The binder covers a mostly helical face of the target, a HepT-like ribonuclease domain-containing protein. Exposed tryptophans sit there among threonines, several arginines and an aspartate. The structures and the outcomes described here were computed, not measured, so any effect on binding is a prediction.

Target sequence: MAGRAGRSVDDLLWHIVEWGERLEKVVGKISWLEFSESELHRLAASKCIEAIGEAAGNLRKLHPDFASKHPELAFEQAYRTRNRLSHGYDTIDWTVVWTTARRYVPELVGHARGLIAQNDGE

Starting binder sequence: MSEFDILREYKAKLEELAKNPEIYSKAPDEFKKLIDTINEILESGKFTDEDLKKLKELFLELVKNENLTEDELEKIKLPHHDFIMGIDDARNQ

Predicted structure:
Amino acid sequence: MAGRAGRSVDDLLWHIVEWGERLEKVVGKISWLEFSESELHRLAASKCIEAIGEAAGNLRKLHPDFASKHPELAFEQAYRTRNRLSHGYDTIDWTVVWTTARRYVPELVGHARGLIAQNDGE
Amino acid sequence: MSEFDILREYKAKLEELAKNPEIYSKAPDEFKKLIDTINEILESGKFTDEDLKKLKELFLELVKNENLTEDELEKIKLPHHDFIMGIDDARNQ
Repeated sequence: MAGRAGRSVDDLLWHIVEWGERLEKVVGKISWLEFSESELHRLAASKCIEAIGEAAGNLRKLHPDFASKHPELAFEQAYRTRNRLSHGYDTIDWTVVWTTARRYVPELVGHARGLIAQNDGE
Repeated sequence: MSEFDILREYKAKLEELAKNPEIYSKAPDEFKKLIDTINEILESGKFTDEDLKKLKELFLELVKNENLTEDELEKIKLPHHDFIMGIDDARNQ
């Protein structure tokens, strides 16, 4: 397969799915209160969201025709949250990280899985 | 959209949540203090970084409430998420 390693549409979609599955392991079976009190879970969730947001951002940047055809990849929330994390703010709003992890990333992962399955089945 | 427009939308959504007695009765002081602080900011005509920090602290007190259910907490967190992301957009132009 010629081209940039790890930068194709398929590669970026799989990165979103892989990191989203890791995020589910981090936050899927704990409550907000447990998350809010656990630095380990917060840092792990942050890492997953950064990776997901990076992959989603690269999809928009490197594959704009694909991204424009698939508005269901509403990854803007994950990308915006990743930007806040990467800017090194004095205080991170962990309720925003939580909502991104529990609500918006699962939606994004579901869409990415659907696109991967469609591509493989075609 | 200005930061004050975003703050007014946040206040409106918090006020709608506060009209639900199942939610409000579990955290009345926290809702009141948050909404009152937003009103003070709007009346002052200035929205500083210290004001934003204060709103985040008050919101954290609201959502640390053990009597609210997970579903109620998620409803409360959505307007806050939109508020914070909106402020971030306004400051990043």

On the target, W32, T95, W98, T99, R103 and Y104 lie in helices, while S31 and D93 lie in loops. The binder, a 93-residue minibinder, met this face mainly with its helices 3 and 4. In the starting model, binder F59, L60 and V63 lined helix 3, and K77, L78, H81 and I84 lined helix 4. Binder D88 and D89 paired with target R84 and R80.

Trial 1 combined F59W/E74L/N92S. In silico, the triple mutant underperformed the parent sequence by a wide margin, so the parent was kept. F59 had packed against target T95, and E74 had hydrogen-bonded to target W98; N92 had no lasting contact. The model of the mutant was too uncertain to show what replaced them. Leucine cannot form a side-chain hydrogen bond, which may have contributed.

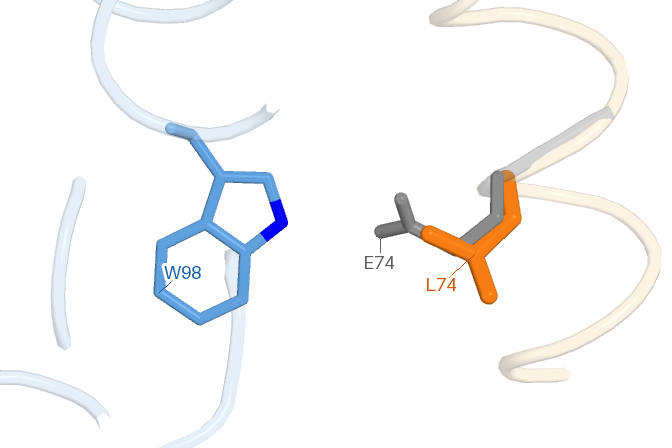
E74L near target W98, with the old side chain in gray, the new one in orange and the target residue in blue; the variant is laid onto the earlier design's pose. Throughout, dashed lines are the polar contacts of just the one model drawn; the text follows the consensus of the predictions, so the two can differ.

Trial 2 combined K56Q/E66K. The modelled interface improved, and both mutations were carried forward. On helix 3, K56 had placed a positive charge near target R84; Q56 instead hydrogen-bonded to target D93. Relief from like-charge repulsion probably helped, though E66K came along with it. In its loop, K66 only grazed target L33, as E66 had.

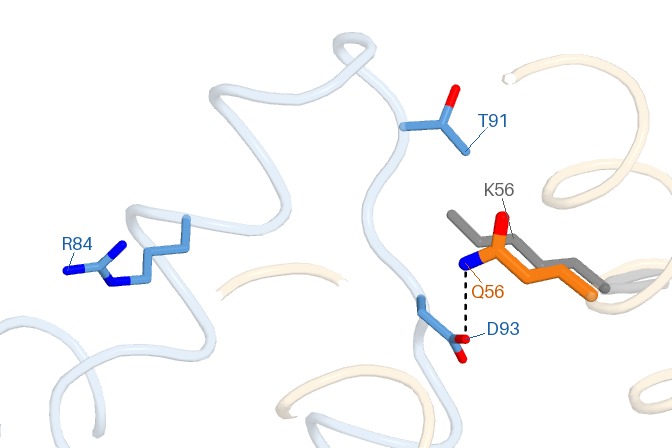
K56Q with target residues R84, T91 and D93.

Trial 3 combined E70I/K77G, both on helix 4. The modelled interaction became much weaker, and neither mutation was kept. K77 had packed across target W32 and W98, while E70 had made only light contact around S31, W32, W98 and R102. The new complex could not be placed reliably. Glycine has no side chain with which to cover the two tryptophans, a likely part of the loss.

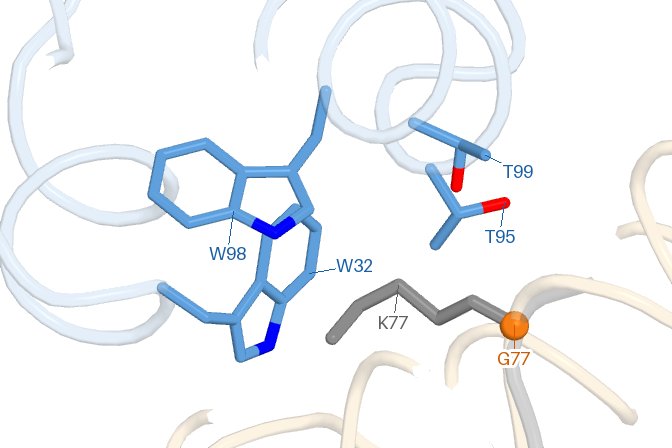
K77G with target residues W32, T95, W98 and T99.

Trial 4 combined H80R/H81Y, neighbors on helix 4. The double mutant was expected to be a far weaker binder, and the parent sequence stood. H80 had hydrogen-bonded to target D93, and H81 had packed among Q77, V96, T99, T100 and Y104. With no dependable model of the mutant, the contacts do not explain the drop.

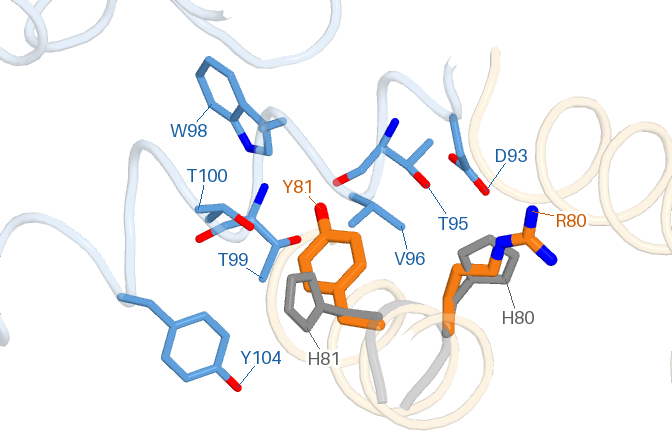
H80R and H81Y with target residues D93, T95, V96, W98, T99, T100 and Y104, the variant laid onto the earlier design's pose.

Trial 5 combined Q56N/N92F. This pair was expected to hurt binding badly, and the parent sequence was retained. Q56 had hydrogen-bonded to target D93 from helix 3, while N92, near the binder's end, had brushed R84. Asparagine keeps the amide but is shorter, so it may not have reached D93. The mutant's placement was too doubtful to confirm this, or to judge N92F.

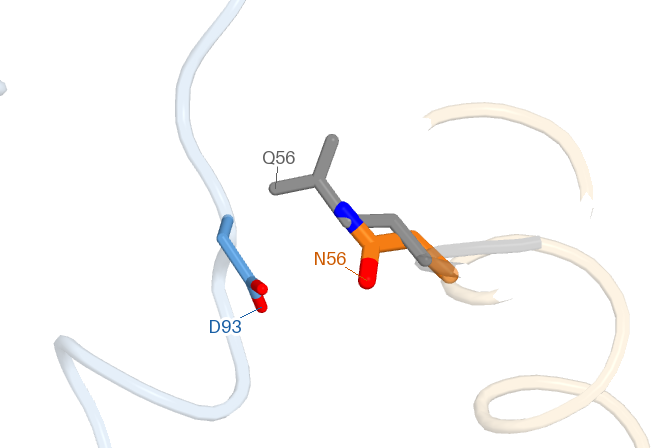
Q56N with target residue D93.

Trial 6 combined K77M/H80R/D82N on helix 4. The triple mutant outperformed the parent sequence in silico and replaced it. M77 kept the packing on target W32 and W98 and added T95. R80 exchanged a hydrogen bond with D93 for a salt bridge, and N82 still just touched Y104. Elsewhere, E74 switched from W98 to a salt bridge with R103, K66 packed on L33, and Q56 lost its hydrogen bond to D93. Arginine's positive charge plausibly suited D93, but the three mutations share the credit.

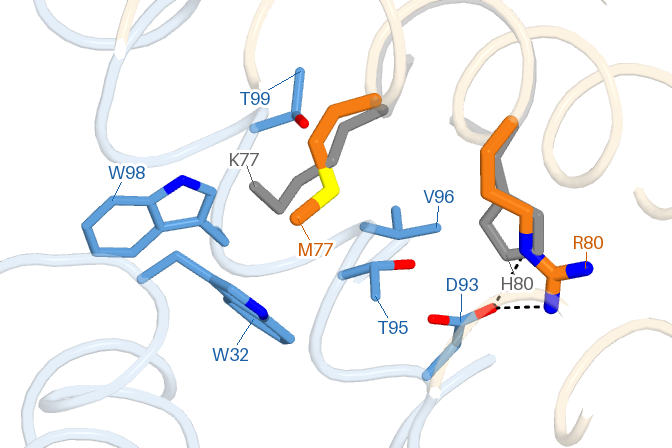
K77M and H80R with target residues W32, D93, T95, V96, W98 and T99.

Trial 7 combined Q56M/E70A/E74D. The modelled interface deteriorated sharply, and the trio was dropped. M56 packed on target S86, where Q56 had sat loosely near I92 and D93. A70 lost a slight contact with R102, and D74 lost the salt bridge to R103. Aspartate keeps the negative charge but is shorter, so it may have fallen short of R103. The whole pose also shifted, and D88 no longer packed on R84, which blurs the comparison.

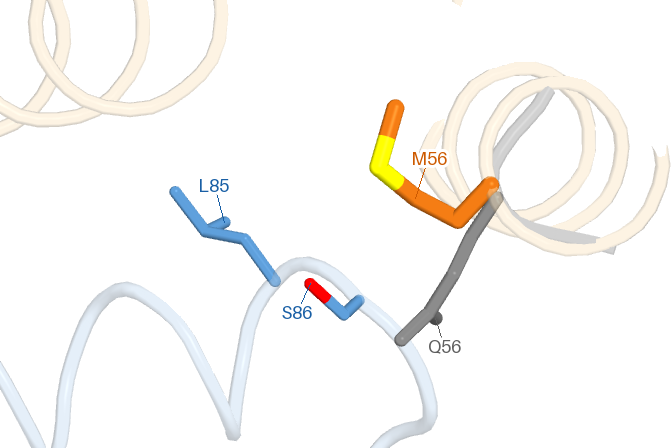
Q56M with target residues L85 and S86, the old binder laid onto the new pose.

Trial 8 combined V63A/E74P. The double mutant was predicted to bind much more weakly, leaving the parent sequence in place. On helix 3, A63 retained both the packing on target W32 and the hydrogen bond from its own backbone to that residue. On helix 4, P74 lost the salt bridge with R103, which an uncharged side chain cannot make. K66 also came off L33, while the backbone of M85 gained a hydrogen bond to R80.

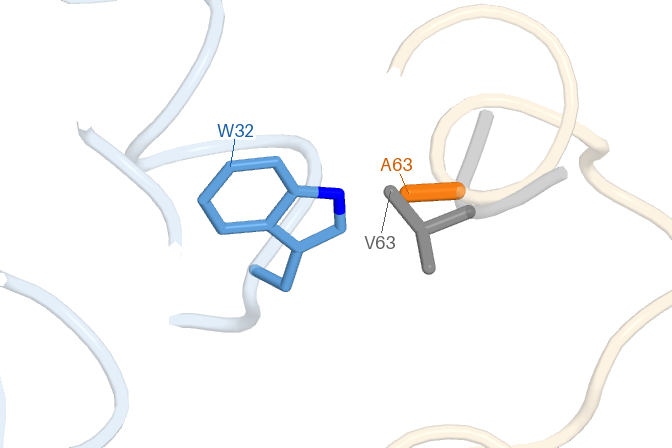
V63A with target residue W32.

Trial 9 combined L78H/R80K on helix 4. In silico, the pair fell far behind the parent sequence, which was kept. L78 had packed on target R103, and R80 had formed a salt bridge with D93. Lysine is also positive, so charge alone does not account for the result. Histidine is more polar than leucine and may have suited the packing position less well, but the uncertain model leaves the cause open.

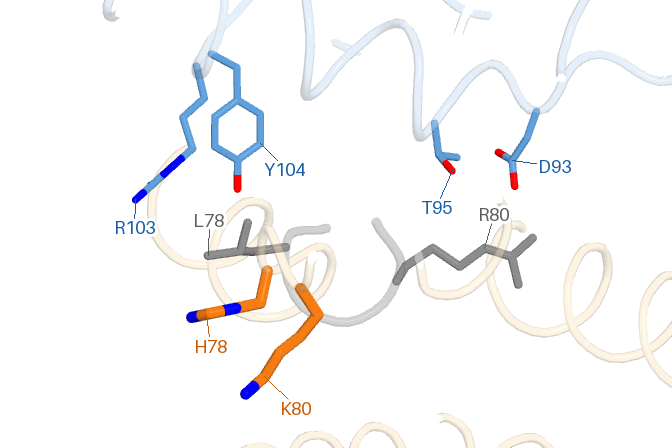
L78H and R80K with target residues D93, T95, R103 and Y104, the variant laid onto the earlier design's pose.

Trial 10 combined P28A/N67D/H81Y. The modelled interaction became stronger, and all three mutations were carried forward. Y81 packed on the same target residues as H81 had: V96, T99 and Y104. Positions 28 and 67 did not contact the target before or after. E70 now packed on S31, and its side chain hydrogen-bonded to the backbone of W32, while D88 lost its packing on R84. Tyrosine's larger aromatic side chain may have suited this patch, though no variant isolated it. H81Y had also been part of trial 4, in a different sequence, so its effect may depend on its surroundings.

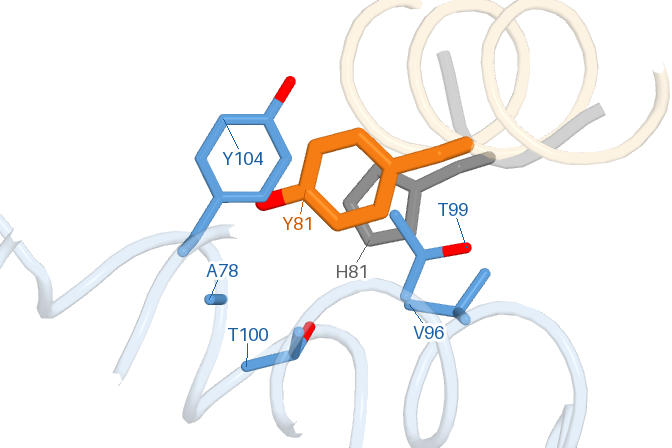
H81Y with target residues A78, V96, T99, T100 and Y104.

Trial 11 combined E70I/L78I on helix 4. The double mutant was expected to be a weaker binder, and the parent sequence stayed. I70 gave up the contacts with target S31 and the W32 backbone, keeping only a faint touch on R102. I78 still packed on R103 but lost Y104. K64 gained packing on L33 and M85 on R84, while L73 lost W32. Isoleucine's side chain cannot hydrogen-bond, which probably explains part of the decline.

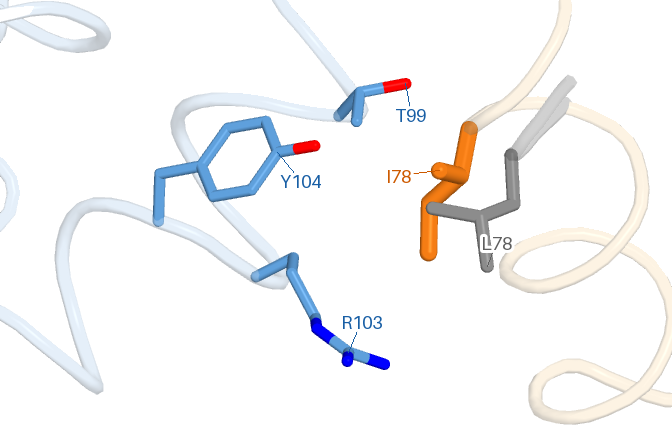
L78I with target residues T99, R103 and Y104.

Trial 12 combined K53W/K64Y/M77L. A large drop in predicted binding followed, and none of the three was kept. On helix 3, W53 newly packed on target L85 and S86, and Y64 on W32 and S36. On helix 4, L77 held T95 but lost W32 and W98, and E70 lost its hydrogen bond to the W32 backbone. Leucine is shorter than methionine, perhaps too short to cover both tryptophans. The added aromatic contacts did not make up the difference.

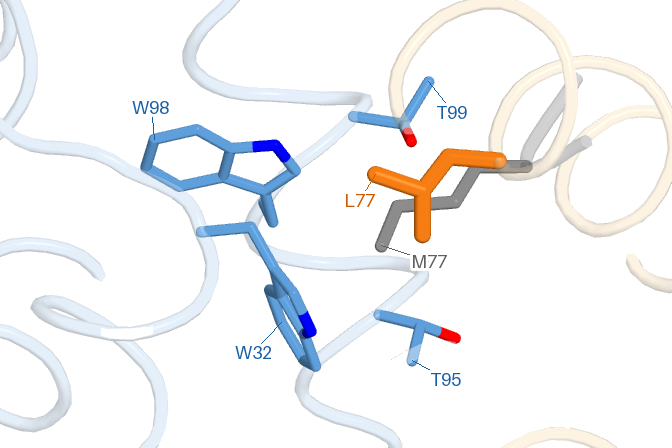
M77L with target residues W32, T95, W98 and T99.

Trial 13 combined E74K/L78Y/Y81F on helix 4. The triple mutant underperformed in silico, and the parent sequence was retained. K74 lost the salt bridge with target R103, as expected when a positive charge replaces a negative one opposite arginine. Y78 kept R103 but exchanged Y104 for T99. F81 kept V96, T99 and Y104 and added Q77. E70 lost its hydrogen bond to the W32 backbone.

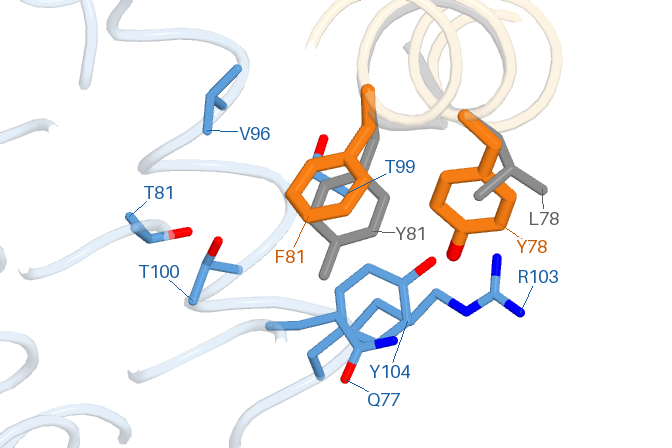
L78Y and Y81F with target residues Q77, T81, V96, T99, T100, R103 and Y104.

Trial 14 combined V63I/E70R/M85V. The modelled interface became far worse, so the parent sequence remained. V63 had packed on target W32 and hydrogen-bonded to it through its own backbone. E70 had packed on S31 and bonded to the W32 backbone, and M85 had lightly touched T81 and V96. No trustworthy placement emerged for the mutant, so the contacts cannot say which change mattered most.

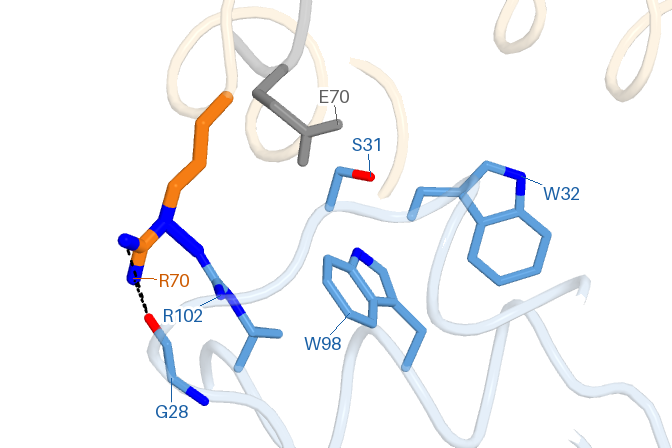
E70R with target residues G28, S31, W32, W98 and R102.

Trial 15 combined V63L/E70T/E74Y. Predicted binding weakened greatly, and the mutations were set aside. L63 packed on target W32 and T95 but lost the backbone hydrogen bond to W32. T70 retained only a glancing contact with R102. Y74 packed on and hydrogen-bonded to R102, giving up the salt bridge with R103, while M77 lost T95. Neutral tyrosine could not replace glutamate's charge pairing, a probable contributor.

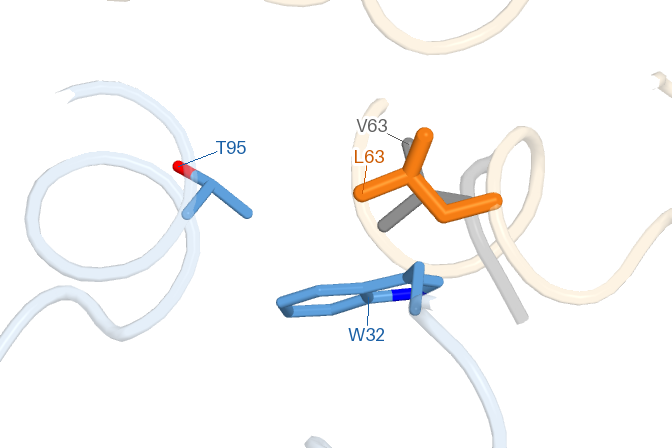
V63L with target residues W32 and T95.

Trial 16 combined L52D/E70R. The pair was expected to hurt binding, and the parent sequence was kept. Position 52 did not contact the target in either model. R70 lost target S31 and the W32 backbone and brought its positive charge close to R102, so repulsion probably contributed. L73 also lost W32, and E74 lost its salt bridge with R103.

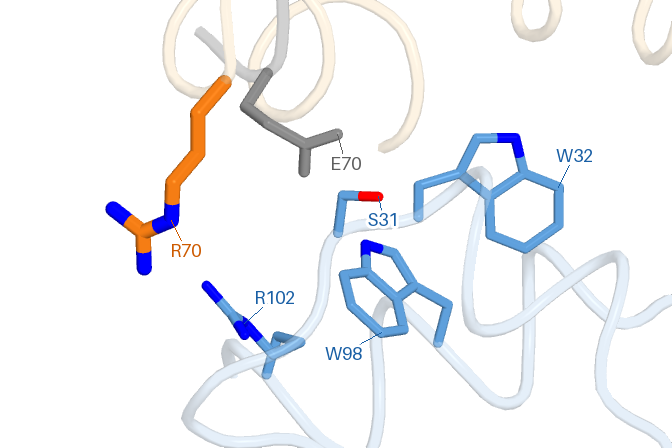
E70R with target residues S31, W32, W98 and R102.

Trial 17 combined Y81V/D89W. The double mutant was expected to be a much weaker binder, and neither change was adopted. V81 still packed on target V96, T99 and Y104, so the listed contacts reveal no loss there. W89 lost the salt bridge with R80, which an uncharged side chain cannot form. That is a likely part of the cause, though Y81V was not tested apart from it.

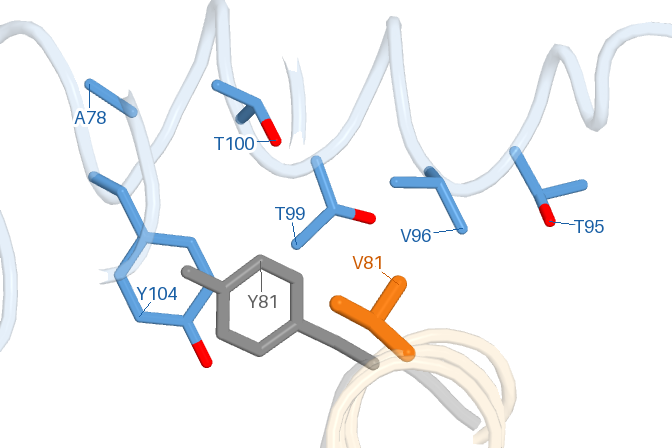
Y81V with target residues A78, T95, V96, T99, T100 and Y104.

The best design overall was the one from trial 10, predicted to be a far stronger binder than the starting sequence.

Final binder sequence: MSEFDILREYKAKLEELAKNPEIYSKAADEFKKLIDTINEILESGKFTDEDLKKLQELFLELVKNKDLTEDELEKIMLPRYNFIMGIDDARNQ

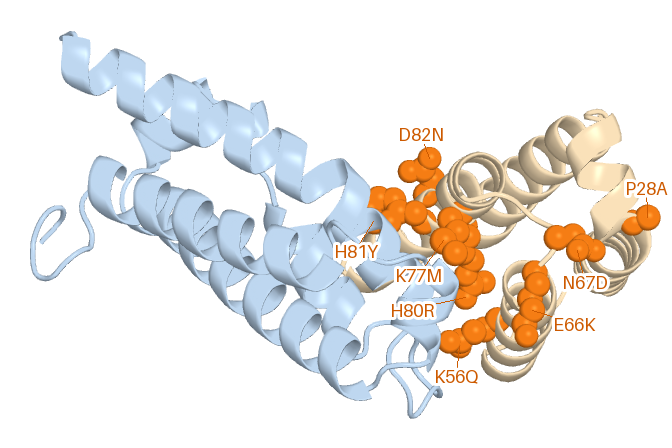
The whole final complex, with the target in pale blue, the binder in pale orange and the side chains that differ from the start shown as orange spheres.

The predictions favor a binder that packs on this target's tryptophans and pairs its charges. Around target W32, T95 and W98, they favor methionine at position 77, with V63 and L73 also on W32; glycine and leucine at 77 appeared only in weaker combinations. L78 suits R103 and Y104, and histidine, isoleucine and tyrosine there all came in losing sets. Y81 suits V96, T99 and Y104, although phenylalanine and valine kept those contacts, so its advantage is less certain.

For charge, the predictions favor glutamate at 74 facing R103, arginine at 80 facing D93, and aspartate at 89 facing R80. Glutamate at 70 is favored for its hydrogen bond to the W32 backbone, and every replacement tried there accompanied a weaker prediction. What to avoid is positive charge near the target's arginines, and the loss of paired charges in exchange for new packing. Because the mutations were always tested in groups, these remain preferences, not proven single-residue effects.